The target was a bacterial cupin.

Target sequence: MSEKTTGAFASHIQDANWEEGLRPYFLYRDLGINTATDGKVLAHVIRANQSCDGPMGYHSHALDFQMNYLLKGWARLDFEDIGEIRVEAGDAWYQPPGIKHEVLEYSDDFEVIEITMPAEFPTHDESR

Starting minibinder sequence: SEEELEKELKREIREMVARALEEGASKEEVYRRAEEIAERVFPEASREFVLKIARRFLTYPNRI

Backbone model:
């Protein structure tokens, strides 16, 4: 209806609302981008909520675009095309549409901004 | 309170979705179970609100 009701805004950290997802591993801070873009873009901060207890599951996403920028900590990732990589705070990585991958390990202070297009998309478990 | 009912509803739907995914249940079955939970836990909740919760857990990325 009225796309023009969404003007410029800020999401201030002191007002952040951290929510659990399906699993207890992470907390999610919505940044208002999904609503502002009417589902075209998701941007949220993901933070570790418990120590990593092993690889998190090989999977893929049915989406058009996905990137992450690591704000704190480190992680080990595995991608079907390039194998294992390690990322640290200040690094970013790109996940091609449909690529099979896995988060192998993350630090206790892991925190990342994740951006996807569209904002909602299916995720599929994959066999190695 | 209404806040307590919403919290309980969310908790039960989350647990149900986790089990449903392990079982390989369809999205349609998950939505049906979510409505059954709401009828017991928070019958005044709108269908739209209940299904939004279930959809969030089904399709919200829980893995990077």
């Amino acid at each position: 209806m009225s796309e023009k009701t969404t003007g410029a805004f800020a999401s201030h950290i002191q007002d952040a609302n951290w929510e659990e997802g399906l699993r207890p591993y992470f907390l999610y801070r919505d940044l208002g981008i999904n609503t502002a873009t009417d589902g075209k873009v998701l941007a949220h901060v993901i933070r570790a909520n418990q120590s990593c207890d092993g690889p998190m599951g090989y999977h893929s996403h049915a989406l058009d675009f996905q990137m992450n920028y690591l704000l704190k900590g480190w992680a080990r990732l595995d991608f079907e095309d390039i194998g294992e990589i390690r990322v640290e705070a200040g690094d970013a990585w790109y996940q091609p549409p449909g690529i099979k991958h896995e988060v192998l390990e993350y630090s206790d202070d892991f925190e990342v901004i994740e951006i996807t297009m569209p904002a909602e998309f299916p995720t599929h478990d994959e066999s190695r | 309170s209404e806040e307590e009912l919403e919290k309980e509803l969310k908790r039960e739907i989350r647990e149900m979705v986790a089990r449903a995914l392990e079982e390989g249940a369809s999205k349609e079955e998950v939505y049906r179970r979510a409505e059954e939970i709401a009828e017991r836990v928070f019958p005044e909740a709108s269908r739209e609100f209940v299904l939004k919760i279930a959809r969030r857990f089904l399709t919200y990325p829980n893995r990077i």

All structures and outcomes described here are computational predictions, not laboratory measurements.

## Round 1

T59M left computed binding essentially unchanged. In binder helix 3, Thr59 had only grazed target Phe121, whereas the longer methionine rested against target Glu120. Binder Arg63 gained contact with target Thr123, but binder Asn62 lost its packing and hydrogen bond with target Leu22. The starting design remained the current lead.

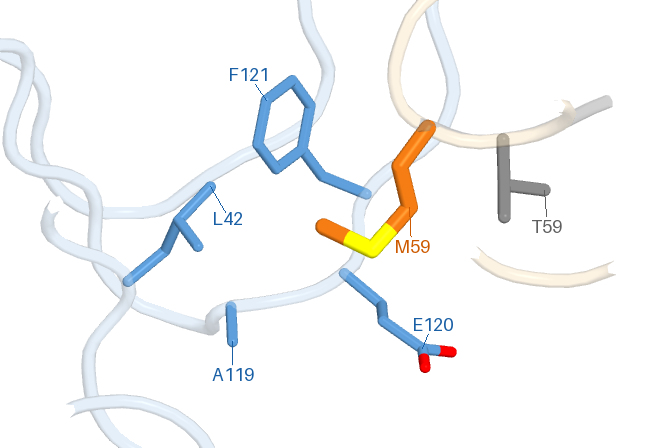
T59M near target Leu42, Ala119, Glu120 and Phe121, with the old side chain gray, the new one orange and target residues blue. Dashes in these pictures mark polar contacts in a single prediction; the text follows the consensus of the predictions, so the two can differ.

## Round 2

N62D was predicted to bind about as tightly as the current lead and was not kept. Asn62, in the binder's C-terminal loop, had engaged only target Leu22. Aspartate reached further, hydrogen-bonding with target Leu22, Arg23, Tyr25 and Tyr28, while binder Arg56 lost its packing against target Glu19. The richer network brought no evident advantage.

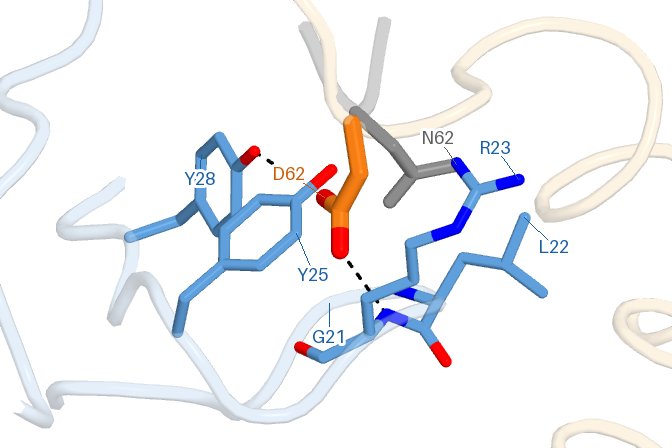
N62D with target Gly21, Leu22, Arg23, Tyr25 and Tyr28.

## Round 3

With P61A+I64N, computed binding went up, and the variant became the current lead. In the binder's loop, Pro61 had lain against target Phe121, whereas alanine only brushed target Leu22. The terminal asparagine exchanged isoleucine's hydrophobic contacts with target Phe26, Ile46 and Phe110 for a hydrogen bond to target Glu114. Removing proline may have relaxed the loop, but this round did not separate the two substitutions.

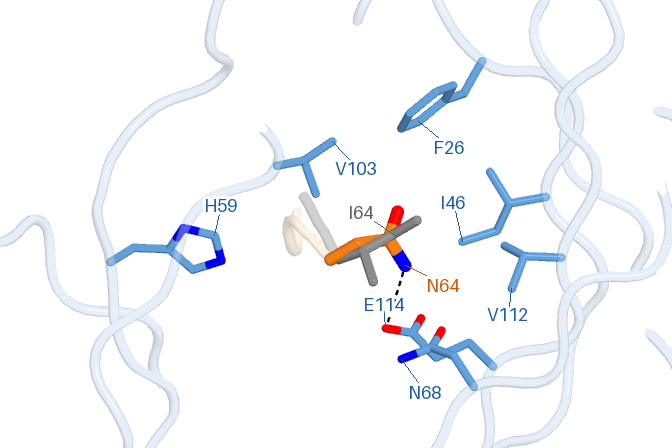
I64N among target Phe26, Ile46, His59, Asn68, Val103, Val112 and Glu114.

## Round 4

The Y60F variant was expected to be a weaker binder and was set aside. Tyr60 in the binder's loop had contacted target Glu19, Gly21 and Tyr28, with a side-chain hydrogen bond to Glu19. Phenylalanine lacks the hydroxyl needed for that bond, a plausible cause, although the variant could not be placed reliably on the target.

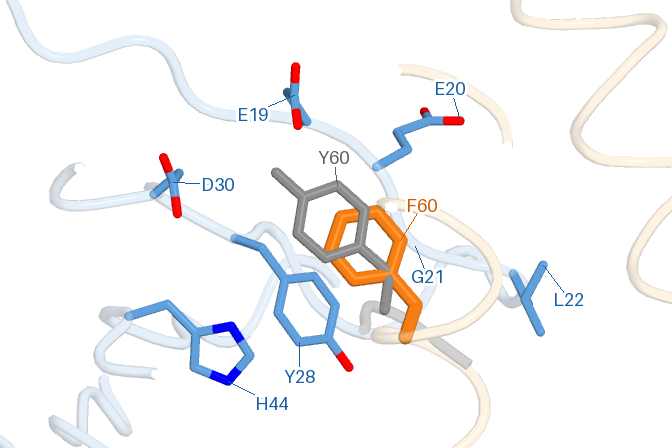
Y60F with target Glu19 to Leu22, Tyr28, Asp30 and His44.

## Round 5

L21W+R55N+A61M was predicted to bind much more weakly and was discarded. Binder Leu21 (helix 1) and Ala61 (loop) had made only glancing contact with target Leu22, as had binder Arg55 (helix 3) with target Glu120. Larger side chains may have crowded Leu22, but no dependable complex emerged, and no single substitution could be blamed.

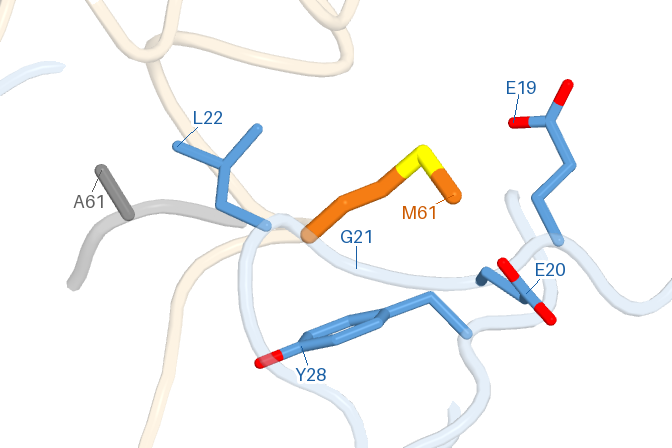
A61M, with the variant laid onto the earlier design's pose, near target Glu19 to Leu22 and Tyr28.

## Round 6

Under K52Q+R56A+N62E, computed binding went down sharply, and the current lead stood. Binder Lys52 had been marginal, but Arg56 had formed a salt bridge with target Glu19, and Asn62 a hydrogen bond with target Thr123. Removing two positive charges and adding a negative one may have suited this acidic site poorly, although the variant's position was too uncertain to interpret.

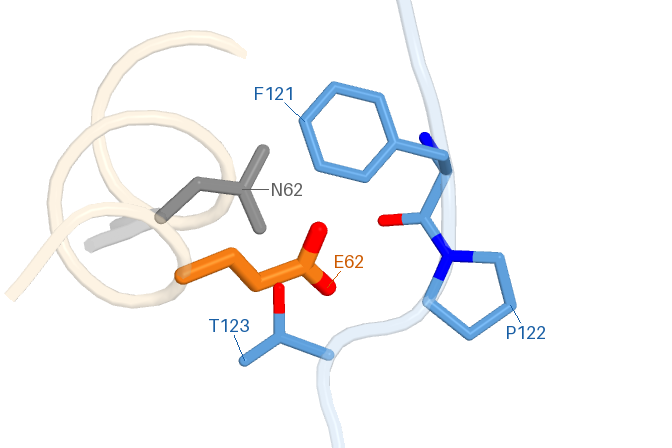
N62E beside target Phe121, Pro122 and Thr123.

## Round 7

R56S was predicted to bind more tightly and was carried forward. The helix 3 arginine had paired with target Glu19 and leaned on target Asp30; serine instead hydrogen-bonded to the backbone of target Glu20. In binder helix 1, Lys10 switched its salt bridge from target Glu19 to Glu20, and Arg14 gained hydrogen bonds to the backbone of target Gly21 and Leu22. The short side chain probably let this target loop settle against both helices.

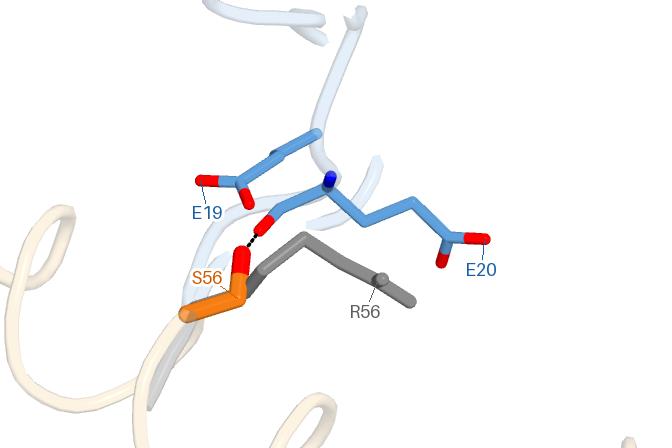
R56S, with the old binder laid onto the new pose, near target Glu19 and Glu20.

## Round 8

N64I, which restored the original terminal residue, was expected to give a stronger binder and became the current lead. Binder Asn64 had by then contacted target Phe26, Tyr28 and His59. Isoleucine nestled among target Phe26, Ile46, Val103 and Phe110, while its backbone hydrogen-bonded to target His59, His61 and His101. This nonpolar pocket apparently preferred a hydrophobic occupant, suggesting indirectly that the gain in round 3 had not come from asparagine.

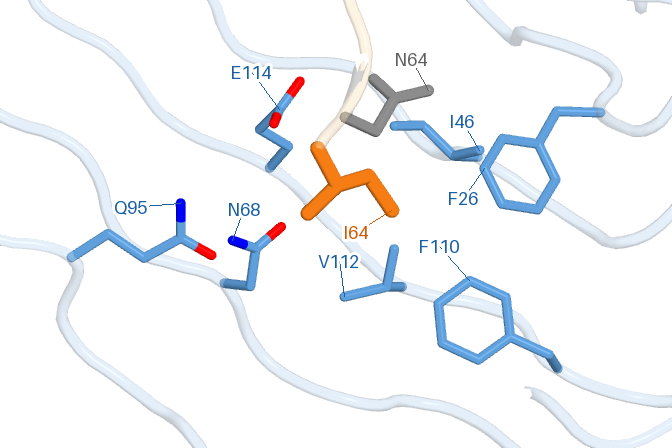
N64I among target Phe26, Ile46, Asn68, Gln95, Phe110, Val112 and Glu114.

## Round 9

Y60F+R63P+I64M sent computed binding far down and was not retained. Proline removed binder Arg63's salt bridge with target Asp125 and its backbone hydrogen bond to target His61. Binder Met64 stayed in the pocket but missed target Ile46, and binder Phe60 lost contact with target Glu19 and Leu22. Y60F had already been unfavorable alone, but each substitution's share here was unresolved.

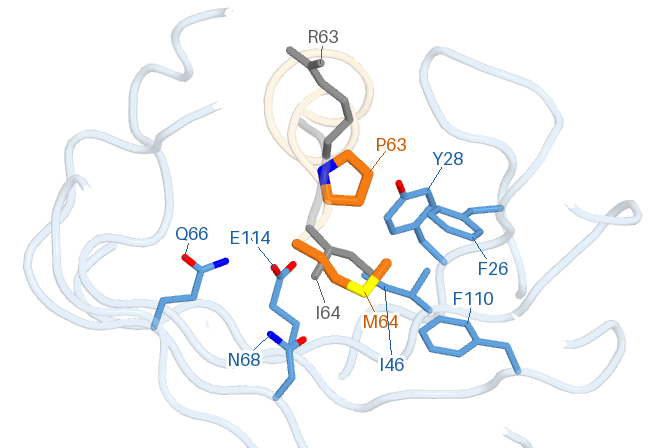
I64M and R63P with target Phe26, Tyr28, Ile46, Gln66, Asn68, Phe110 and Glu114.

## Round 10

E22R+S56Q was expected to be a much weaker binder and was dropped. Binder position 22, in helix 1, made no stable target contact with either side chain. Binder Gln56 kept serine's bond to the target Glu20 backbone and added one to Glu19. However, binder Lys10 lost its salt bridge with target Glu20, and binder Arg14 left target Pro24, so the longer side chain may have disturbed the fit of helix 1.

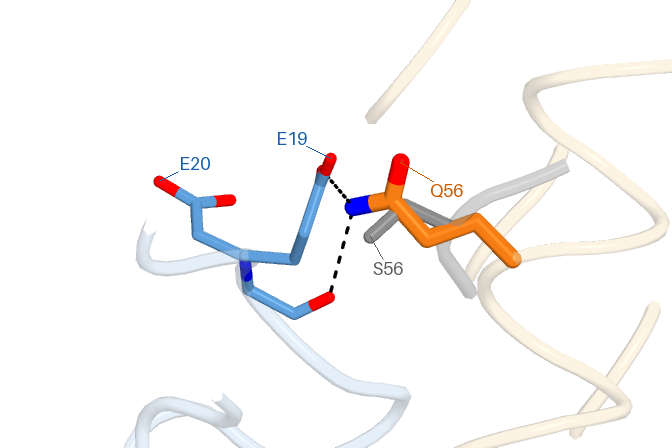
S56Q beside target Glu19 and Glu20.

## Round 11

E36R+A38G+I53L was predicted to bind more tightly and became the current lead. Binder positions 36 and 38 (helix 2) and 53 (helix 3) had no persistent target contact before or after. The only new interaction was between binder Ala18 and target Leu22. A subtle shift of the helices was possible, but the contacts did not clearly explain the gain or single out a substitution.

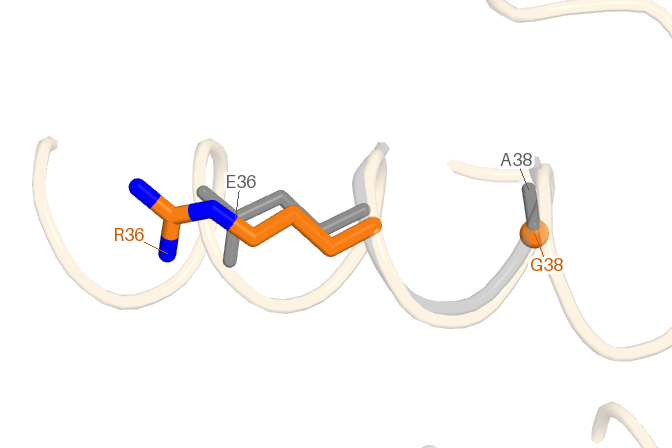
E36R and A38G, with no target residue close enough to be drawn.

## Round 12

For V17F+S56K+R63H, computed binding went down steeply, leaving the current lead in place. No reliable binding mode was found. Binder Val17 (helix 1) had touched target Leu22, Ser56 had bonded to the target Glu20 backbone, and Arg63 had paired with target Asp125. Added bulk at the first two positions, or a shorter, mostly neutral histidine at the third, could each have contributed.

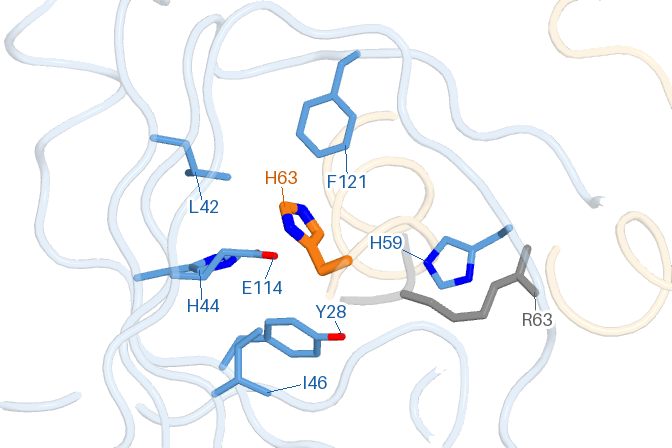
R63H with target Tyr28, Leu42, His44, Ile46, His59, Glu114 and Phe121.

## Round 13

R11E+S56Q was predicted to bind far more weakly and was rejected. Binder Arg11 in helix 1 had made no lasting contact, whereas glutamate put a like charge near target Glu20. Binder Gln56 again kept the backbone bond and touched target Glu19, while binder Lys10 and Phe57 lost packing against target Glu20, and Arg14 against target Pro24. Repulsion may have mattered, but the resemblance to round 10 also cast suspicion on glutamine, which was never tested alone.

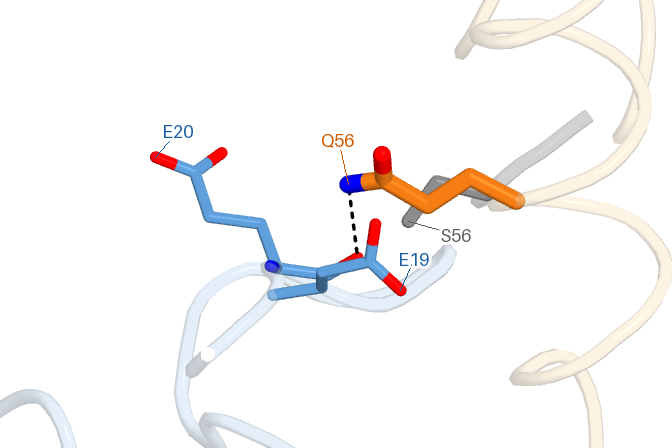
S56Q near target Glu19 and Glu20.

## Round 14

K27R made no appreciable difference to computed binding and was not adopted. Neither lysine nor arginine at this binder helix 2 position held a steady contact with the target, and the positive charge was preserved.

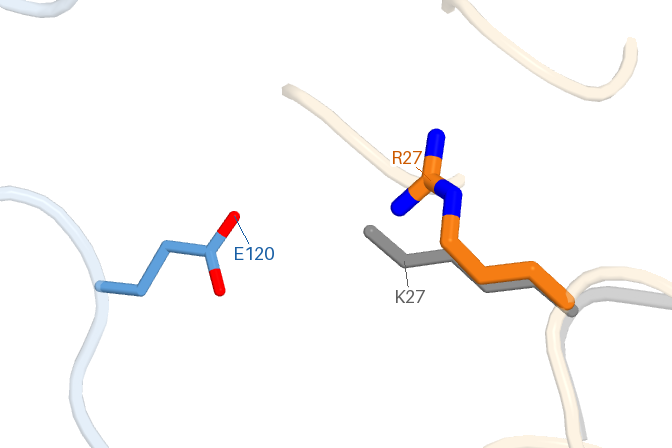
K27R with target Glu120.

## Round 15

R14L was expected to make a much weaker binder and was not kept. Binder Arg14 had formed a salt bridge with target Glu20, hydrogen-bonded to the backbone of target Gly21 and Leu22, and lain against Leu22 and Pro24. Leucine preserved only the Leu22 packing, and binder Lys10 and Ser56 also lost their hold on target Glu20. Arginine's charged, hydrogen-bonding tip thus appeared to organize this whole patch.

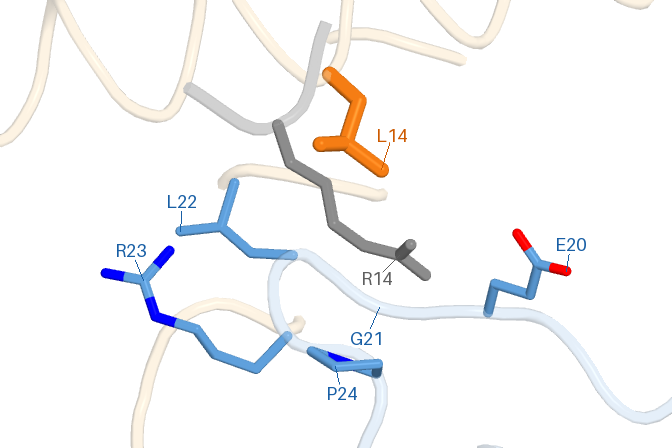
R14L against target Glu20, Gly21, Leu22, Arg23 and Pro24.

## Round 16

With R14M+A61E+R63Q, computed binding went down markedly, and the current lead was retained. The variant had no trustworthy placement. It lacked the binder arginines that had paired with target Glu20 and Asp125, and put a charge where binder Ala61 had touched target Leu22. Round 15 suggested that losing Arg14 could have sufficed, although the other substitutions may have contributed.

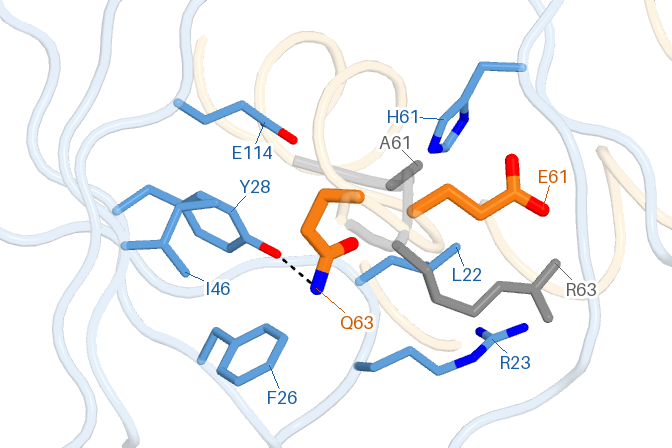
R63Q and A61E with target Leu22, Arg23, Phe26, Tyr28, Ile46, His61 and Glu114.

## Final design and target preferences

The best design came from round 11. It differed from the start by E36R+A38G+I53L+R56S+P61A and was predicted to bind far more tightly, with a confidently modelled interface.

Final sequence: SEEELEKELKREIREMVARALEEGASKEEVYRRAERIGERVFPEASREFVLKLARSFLTYANRI

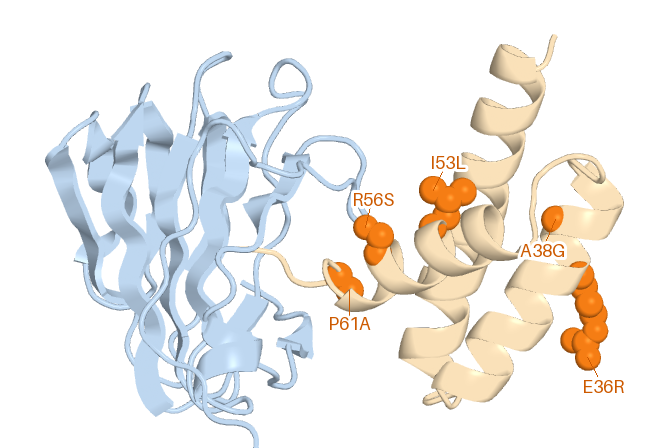
The whole final complex, with the target pale blue, the binder pale orange and side chains that differ from the start as orange spheres.

The predictions favored a binder that held two parts of the target. The first was the loop from Glu19 to Pro24. Here binder position 14 called for arginine, which joined Lys10 in pairing with target Glu20 and also bonded to the loop backbone. Small, polar serine did best at binder position 56, while nonpolar Val17, Ala18, Phe57 and Ala61 surrounded target Leu22. At binder position 60, tyrosine was preferred to phenylalanine, with its ring against target Tyr28 and His44 and its hydroxyl bonded to target Glu19.

The second was the pocket among the target's strands, which received the binder's C-terminus. It favored hydrophobic Ile64 over asparagine against target Phe26, Ile46, Val103 and Phe110. The neighboring binder Arg63 paired with target Asp125, and every variant lacking it fared much worse, although all carried other substitutions.

The predictions argued against removing binder Arg14 or the Tyr60 hydroxyl and, less directly, against long side chains at position 56, large ones at position 61 or negative charge near target Glu20. Additional contacts alone did not ensure tighter predicted binding.